# Antibody Fv design against a Glycomyces HicB family nuclease

The target was an RNase H-like HicB family nuclease from Glycomyces.

Target sequence: MKAYTAIVGPKDGEWFPVEVPEVPGVFTQGRDLAEVEEMAREAVSLMTDIPIAEVAIRIEDHRYQAA

Starting Fv, with heavy (HC) and light (LC) chains each numbered sequentially: VH: EVQLVQSGAEVKKPGESLKISCKGSGYNFTKYWIGWVRQMPGKGLEWMGMIYPGESVTRYSPSFQGQVTISADKSITTAYLQWSSLKASDTAMYYCARLNFLYRGIYFDPWGQGTLVTVSS VL: DIVMTQTPLSSPVTLGQPASISCRSSQSLLRSKDTNGLSWLQQRPGQPPRLLIYKASKRASGVPDRFSGSGAGTDFTLKISRVEAEDVGVYYCMQLRKLPATFGGGTKVEIK

Nothing was measured; all structures and effects on binding were computed predictions.

## 1. HC Y103→S + LC T35→S

HC Y103 grazed target W15 and Q29, and LC T35 grazed target E38 and E42. The pair came out ahead in the prediction and became the current lead. HC S103 rested against target W15, LC S35 brushed target E42, and HC Y52 gained target P24. Smaller side chains may have let the loops settle differently.

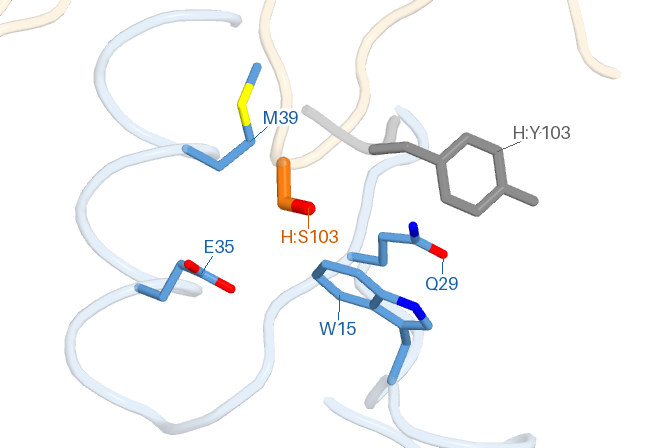
HC Y103→S (old side chain gray, new orange) with target W15, Q29, E35 and M39 (blue). Dashes in these pictures mark polar contacts in a single prediction; the discussion ignores those that don't recur across predictions.

## 2. HC W33→Y + HC Y52→G

HC W33 lay against target G25 and M47, while HC Y52 covered target P24, G25 and F27. The modelled interaction got weaker, and the current lead stood. HC Y33 kept both contacts and added backbone hydrogen bonds to target P24 and G25, but HC G52 held nothing steadily. The bonds probably could not replace the lost aromatic surface.

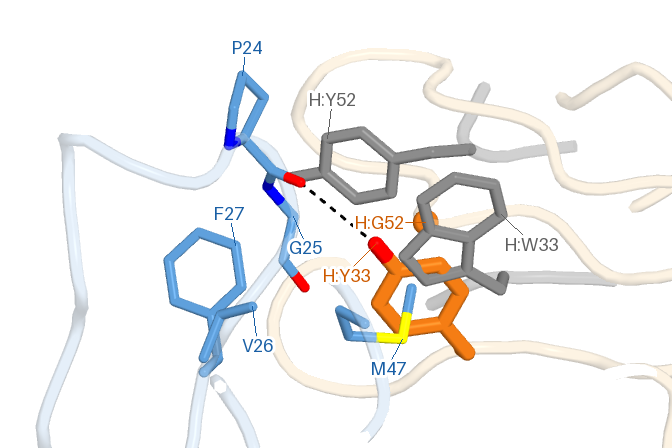
HC W33→Y + HC Y52→G with target P24, G25, F27 and M47.

## 3. HC W33→V + HC R104→I + LC K98→W

HC W33 contacted target G25 and M47, HC R104 sat near the like-charged target R31, and LC K98 skimmed target L46 and D49. This variant fell far behind in the prediction and was dropped. It could not be placed reliably on the target, so no contacts explained the loss.

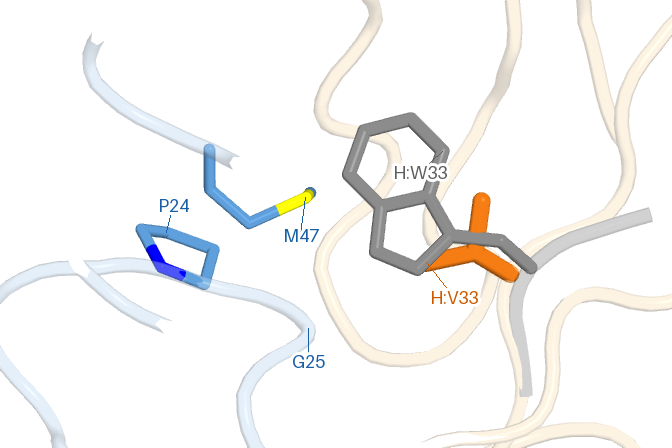
HC W33→V with target P24, G25 and M47.

## 4. HC R59→T + LC L96→Y

HC R59 hydrogen-bonded to the backbone of target M47, and LC L96 leaned on target L46. A much weaker modelled interaction left the current lead unchanged. HC T59 lost contact and LC Y96 only grazed target L46. Threonine was probably too short to reach the backbone, and tyrosine may have fitted poorly.

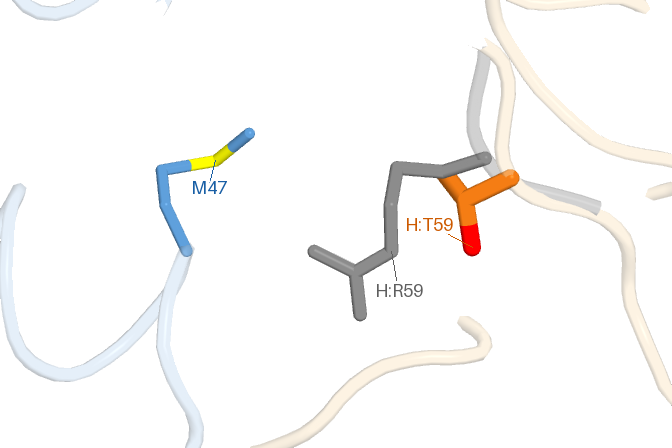
HC R59→T with target M47.

## 5. HC N28→T + HC Y32→F + LC R31→L

Neither HC residue had a steady target contact; LC R31 lay against target E42 and I52. The prediction put this design far ahead, making it the current lead. LC L31 kept both contacts, and HC W33 gained packing and a backbone hydrogen bond at target P24. The substituted HC residues stayed off the target but may have repositioned their loop, while leucine may have offered the same packing with less flexibility. Their contributions could not be separated.

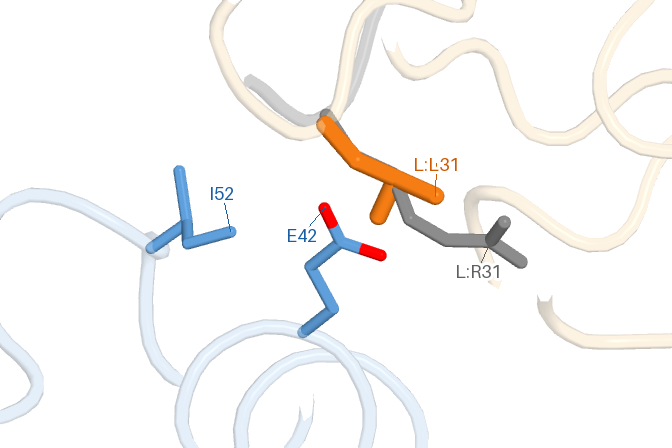
LC R31→L with target E42 and I52.

## 6. HC Y52→P + HC F101→Q + HC S103→N

HC Y52 covered target P24, G25 and F27. HC F101 nestled among target V26, T28, A43 and M47, and HC S103 met target W15 and Q29; their backbones hydrogen-bonded to T28 and Q29, respectively. The modelled interaction weakened sharply, and the set was discarded. HC P52 kept only target G25, HC Q101 kept only target T28, and HC N103 made glancing contacts. Polar glutamine likely suited the largely nonpolar patch poorly.

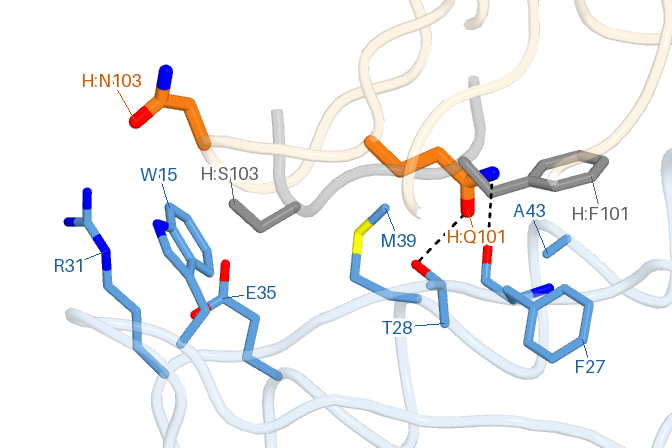
HC F101→Q + HC S103→N with target W15, T28, R31 and A43.

## 7. HC K31→Y + HC F101→Y

HC K31 rested on target F27, and HC F101 occupied the patch around target V26 and M47. The variant came out far behind the current lead in the prediction. HC Y31 made no steady contact, while HC Y101 lost target V26, M47 and the bond to T28. The added hydroxyl may have been hard to bury there.

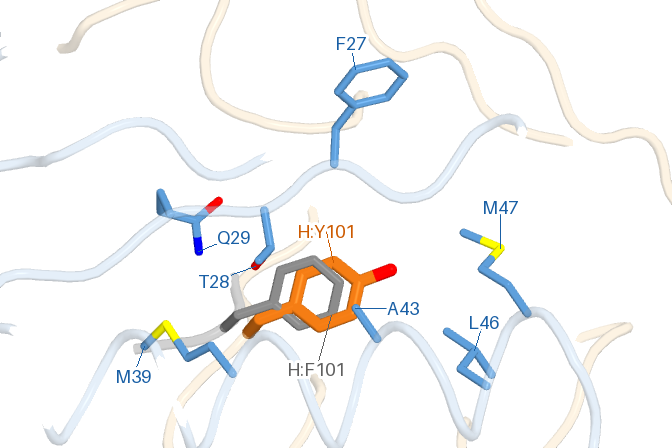
HC F101→Y with target T28, A43 and M47, the old binder overlaid on the new pose.

## 8. HC L102→H + LC L31→A

HC L102 touched target Q29, and LC L31 touched target E42 and I52. The modelled interaction got weaker, so neither substitution was kept. HC H102 added a hydrogen bond to target Q29, but LC A31 lost target I52 and LC S32 lost its bond to target E38. Those losses, or the cost of desolvating histidine, may have outweighed the gain.

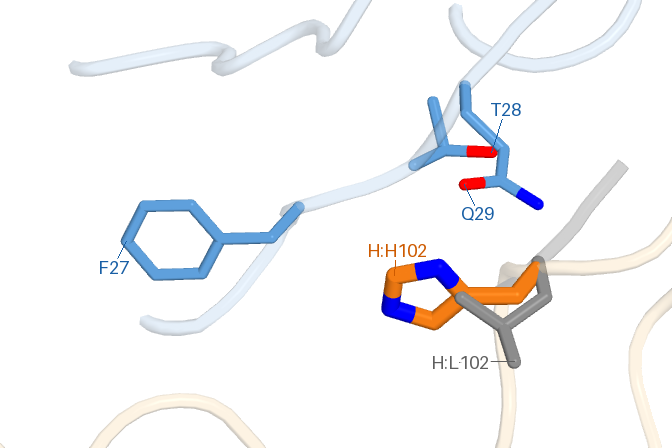
HC L102→H with target F27, T28 and Q29.

## 9. HC L99→I + HC S103→D

HC L99 brushed target M47, while HC S103 engaged target W15 and Q29. In the prediction, the pair trailed far behind the current lead. HC I99 lost contact, and HC D103 traded both partners for a backbone hydrogen bond with target E35. A carboxylate near that glutamate was plausibly unfavorable.

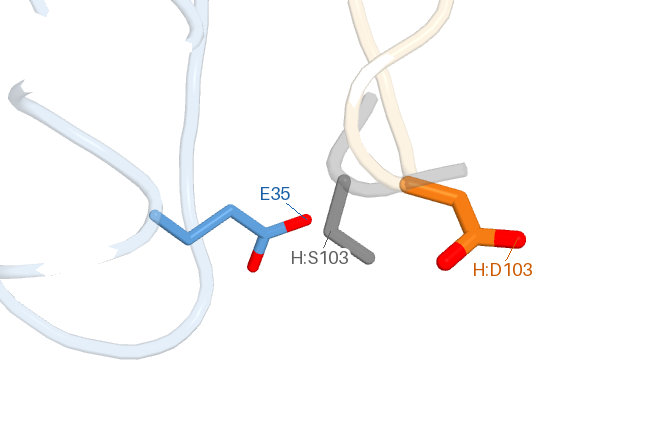
HC S103→D with target E35, the old binder overlaid on the new pose.

## 10. HC S103→V + LC S32→N + LC K98→W

HC S103 met target W15 and Q29, LC S32 hydrogen-bonded to target E38 and E42, and LC K98 skimmed target L46. The modelled interaction became much weaker, and all three were dropped. HC V103 lost target Q29 and LC N32 lost target E42, though LC W98 gained packing against target D49. New packing apparently did not compensate for the displaced hydrogen bonds.

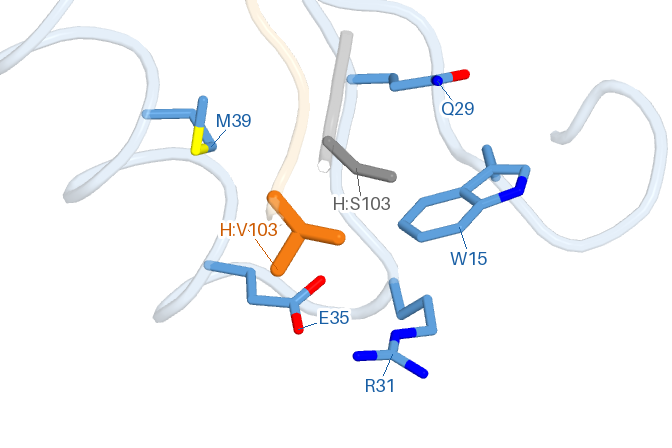
HC S103→V with target W15, Q29 and E35.

## 11. HC F101→M + HC S103→Y

HC F101 contacted target V26, T28, A43 and M47; HC S103 contacted target W15 and Q29. This combination finished behind the current lead in the prediction. HC M101 kept those partners and added target F27, while HC Y103 retained target W15 and the bond to Q29. These contacts explained little, although HC W33 losing target P24 may have mattered.

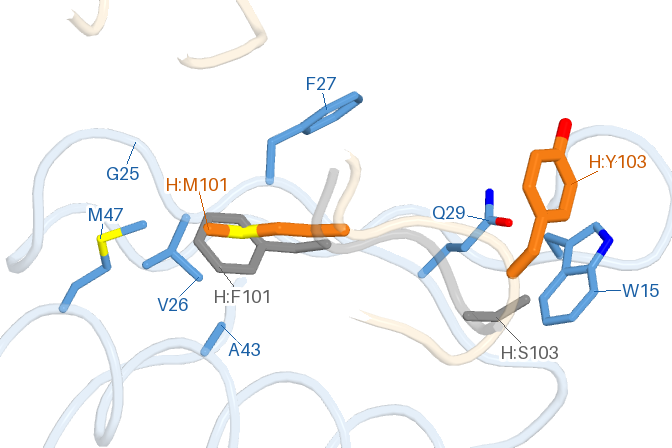
HC F101→M + HC S103→Y with target W15, V26, F27, Q29 and M47.

## 12. HC Y52→S + LC L31→M

HC Y52 spanned target P24, G25 and F27, and LC L31 met target E42 and I52. The current lead stayed, as the modelled interaction got far weaker. HC S52 merely grazed target G25, and LC M31 kept only target E42. As in step 2, removing the ring was a likely cost.

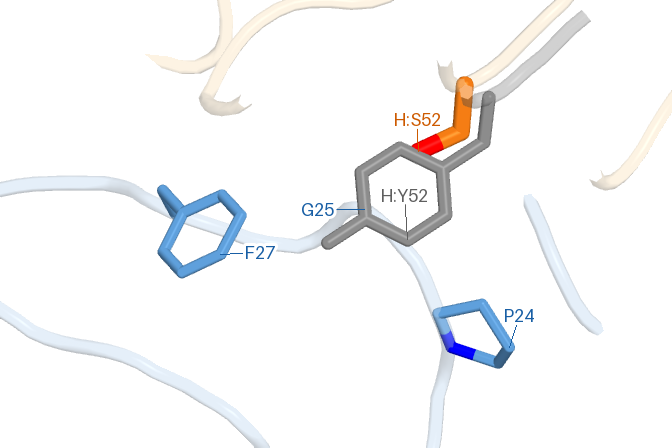
HC Y52→S with target P24, G25 and F27.

## 13. HC E55→R + HC F101→Y + LC L31→F

HC E55 brushed target P24, HC F101 filled the nonpolar patch, and LC L31 touched target E42 and I52. The prediction placed the trio far behind, and it was set aside. HC R55 formed a salt bridge with target E19, and LC F31 added target S45 and L46. However, HC Y101 again lost target V26 and M47, suggesting that peripheral gains could not offset poorer central packing.

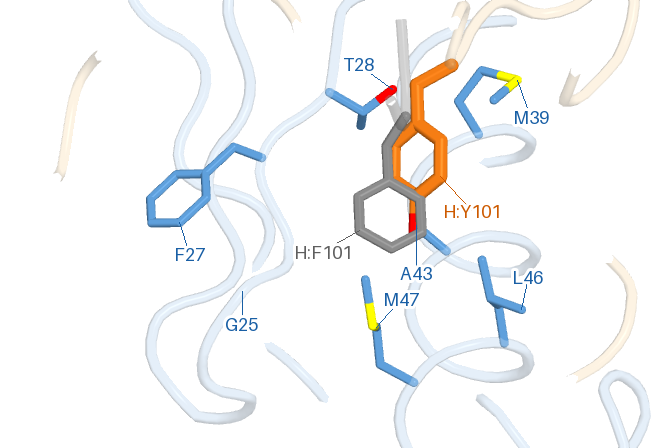
HC F101→Y with target F27, T28, A43 and M47.

## 14. LC L96→G + LC L99→P

Both leucines met target L46, LC L96 only lightly. The design landed far behind the current lead in the prediction. No dependable pose emerged, so the cause was uncertain; glycine and proline may have removed nonpolar surface and distorted the loop.

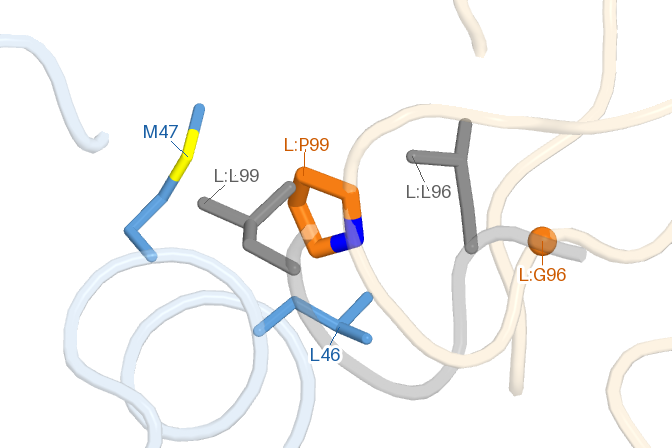
LC L96→G + LC L99→P with target L46 and M47.

## 15. HC Y52→G + HC L102→I

HC Y52 lay across target P24, G25 and F27, and HC L102 touched target Q29. The modelled interaction weakened greatly, and the pair was discarded. HC I102 preserved its contact whereas HC G52 had no steady partner, again pointing to the missing ring.

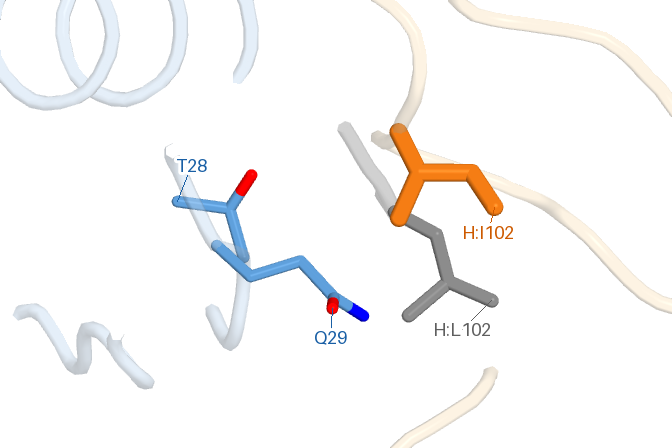
HC L102→I with target T28 and Q29.

## 16. HC S103→Y + LC K58→N

HC S103 engaged target W15 and Q29; LC K58 had no steady target contact. The pair came out ahead in the prediction and became the current lead. HC Y103, the starting residue restored, kept both partners and the backbone bond. LC N58 stayed off the target, but nearby LC K55 gained a salt bridge with target E42. Given steps 1 and 11, an indirect LC effect was plausible, and the value of tyrosine seemed to depend on context.

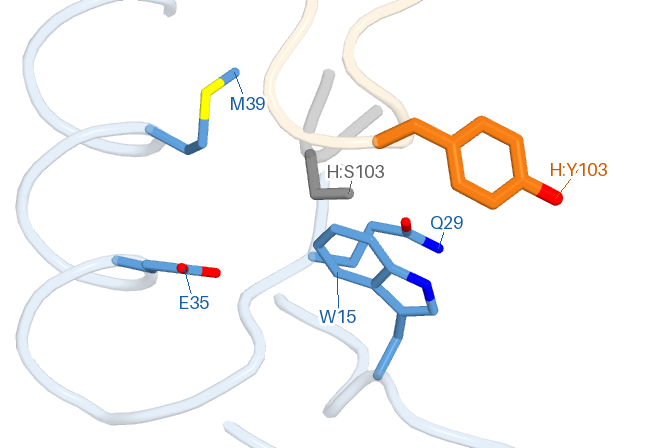
HC S103→Y with target W15, Q29, E35 and M39.

## 17. HC K31→V + LC S32→Y

HC K31 rested on target F27, and LC S32 hydrogen-bonded to target E42. The modelled interaction was far weaker than the current lead's. The pose shifted: HC V31 met target W15, P17 and Q29, LC Y32 met target I52, and HC W33 lost target P24 and G25. Tyrosine may have been too bulky for the serine's site.

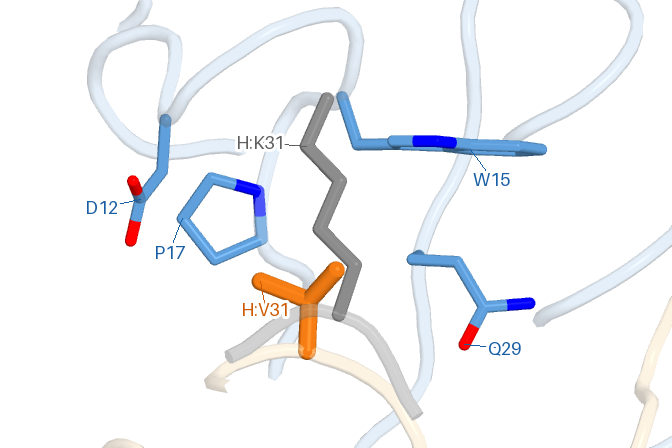
HC K31→V with target D12, W15, P17 and Q29, the old binder overlaid on the new pose.

## 18. HC T28→D + HC F101→M + HC L102→F

HC T28 had no steady partner, HC F101 filled the nonpolar patch, and HC L102 touched target T28 and Q29. The variant fell far behind in the prediction and was dropped. HC M101 lost packing against target T28 and A43, HC F102 kept only target Q29, and HC Y103 lost its backbone bond. The loop probably sat less snugly along the target strand.

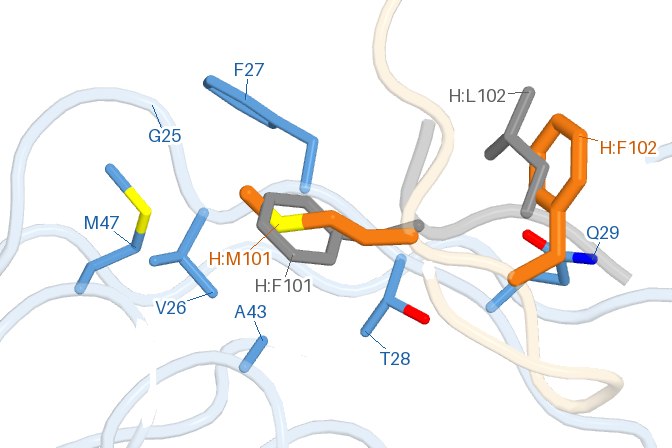
HC F101→M + HC L102→F with target V26, T28, Q29, A43 and M47.

## Final design and what the predictions favored

The step 16 design was best overall, far ahead of the start in the prediction and with a confidently modelled interface. It carried HC N28→T + HC Y32→F + LC R31→L + LC T35→S + LC K58→N.

Final sequence: VH: EVQLVQSGAEVKKPGESLKISCKGSGYTFTKFWIGWVRQMPGKGLEWMGMIYPGESVTRYSPSFQGQVTISADKSITTAYLQWSSLKASDTAMYYCARLNFLYRGIYFDPWGQGTLVTVSS VL: DIVMTQTPLSSPVTLGQPASISCRSSQSLLLSKDSNGLSWLQQRPGQPPRLLIYKASNRASGVPDRFSGSGAGTDFTLKISRVEAEDVGVYYCMQLRKLPATFGGGTKVEIK

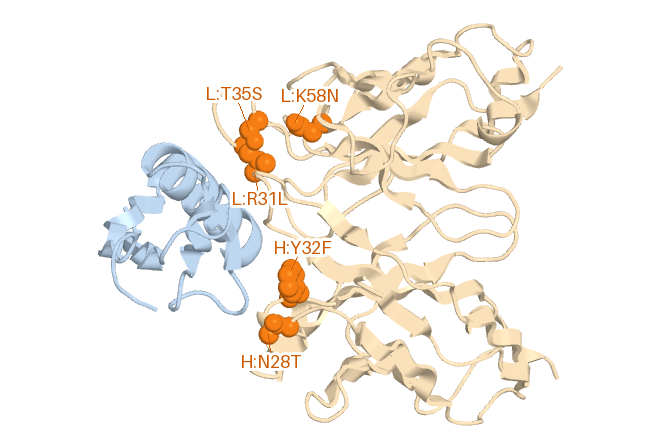
The final complex, with the target pale blue, the binder pale orange and side chains differing from the start as orange spheres.

The predictions favored an aromatic core: HC W33 and Y52 over the target P24–G25 loop, and HC F101 among target V26, T28, A43 and M47. Backbone hydrogen bonds tied HC F101 and Y103 to target T28 and Q29. Around these, the long HC R59 reached the backbone of target M47, HC K31 lay on target F27, and nonpolar LC L99 met target L46.

The target's acidic helix was matched by small hydroxyl groups and positive charges. LC S32, S35 and K55 bonded to target E42, with LC L31 packed alongside, and HC R104 formed salt bridges with target E35 and E38.

Substitutions always came in groups, so single-position lessons remained inferences. The predictions disfavored designs that shrank HC W33, Y52 or R59, replaced HC F101 even with tyrosine or methionine, put aspartate at HC 103, enlarged LC S32, or replaced the LC leucines beside target L46. Extra contacts at the rim did not rescue designs that disturbed the core.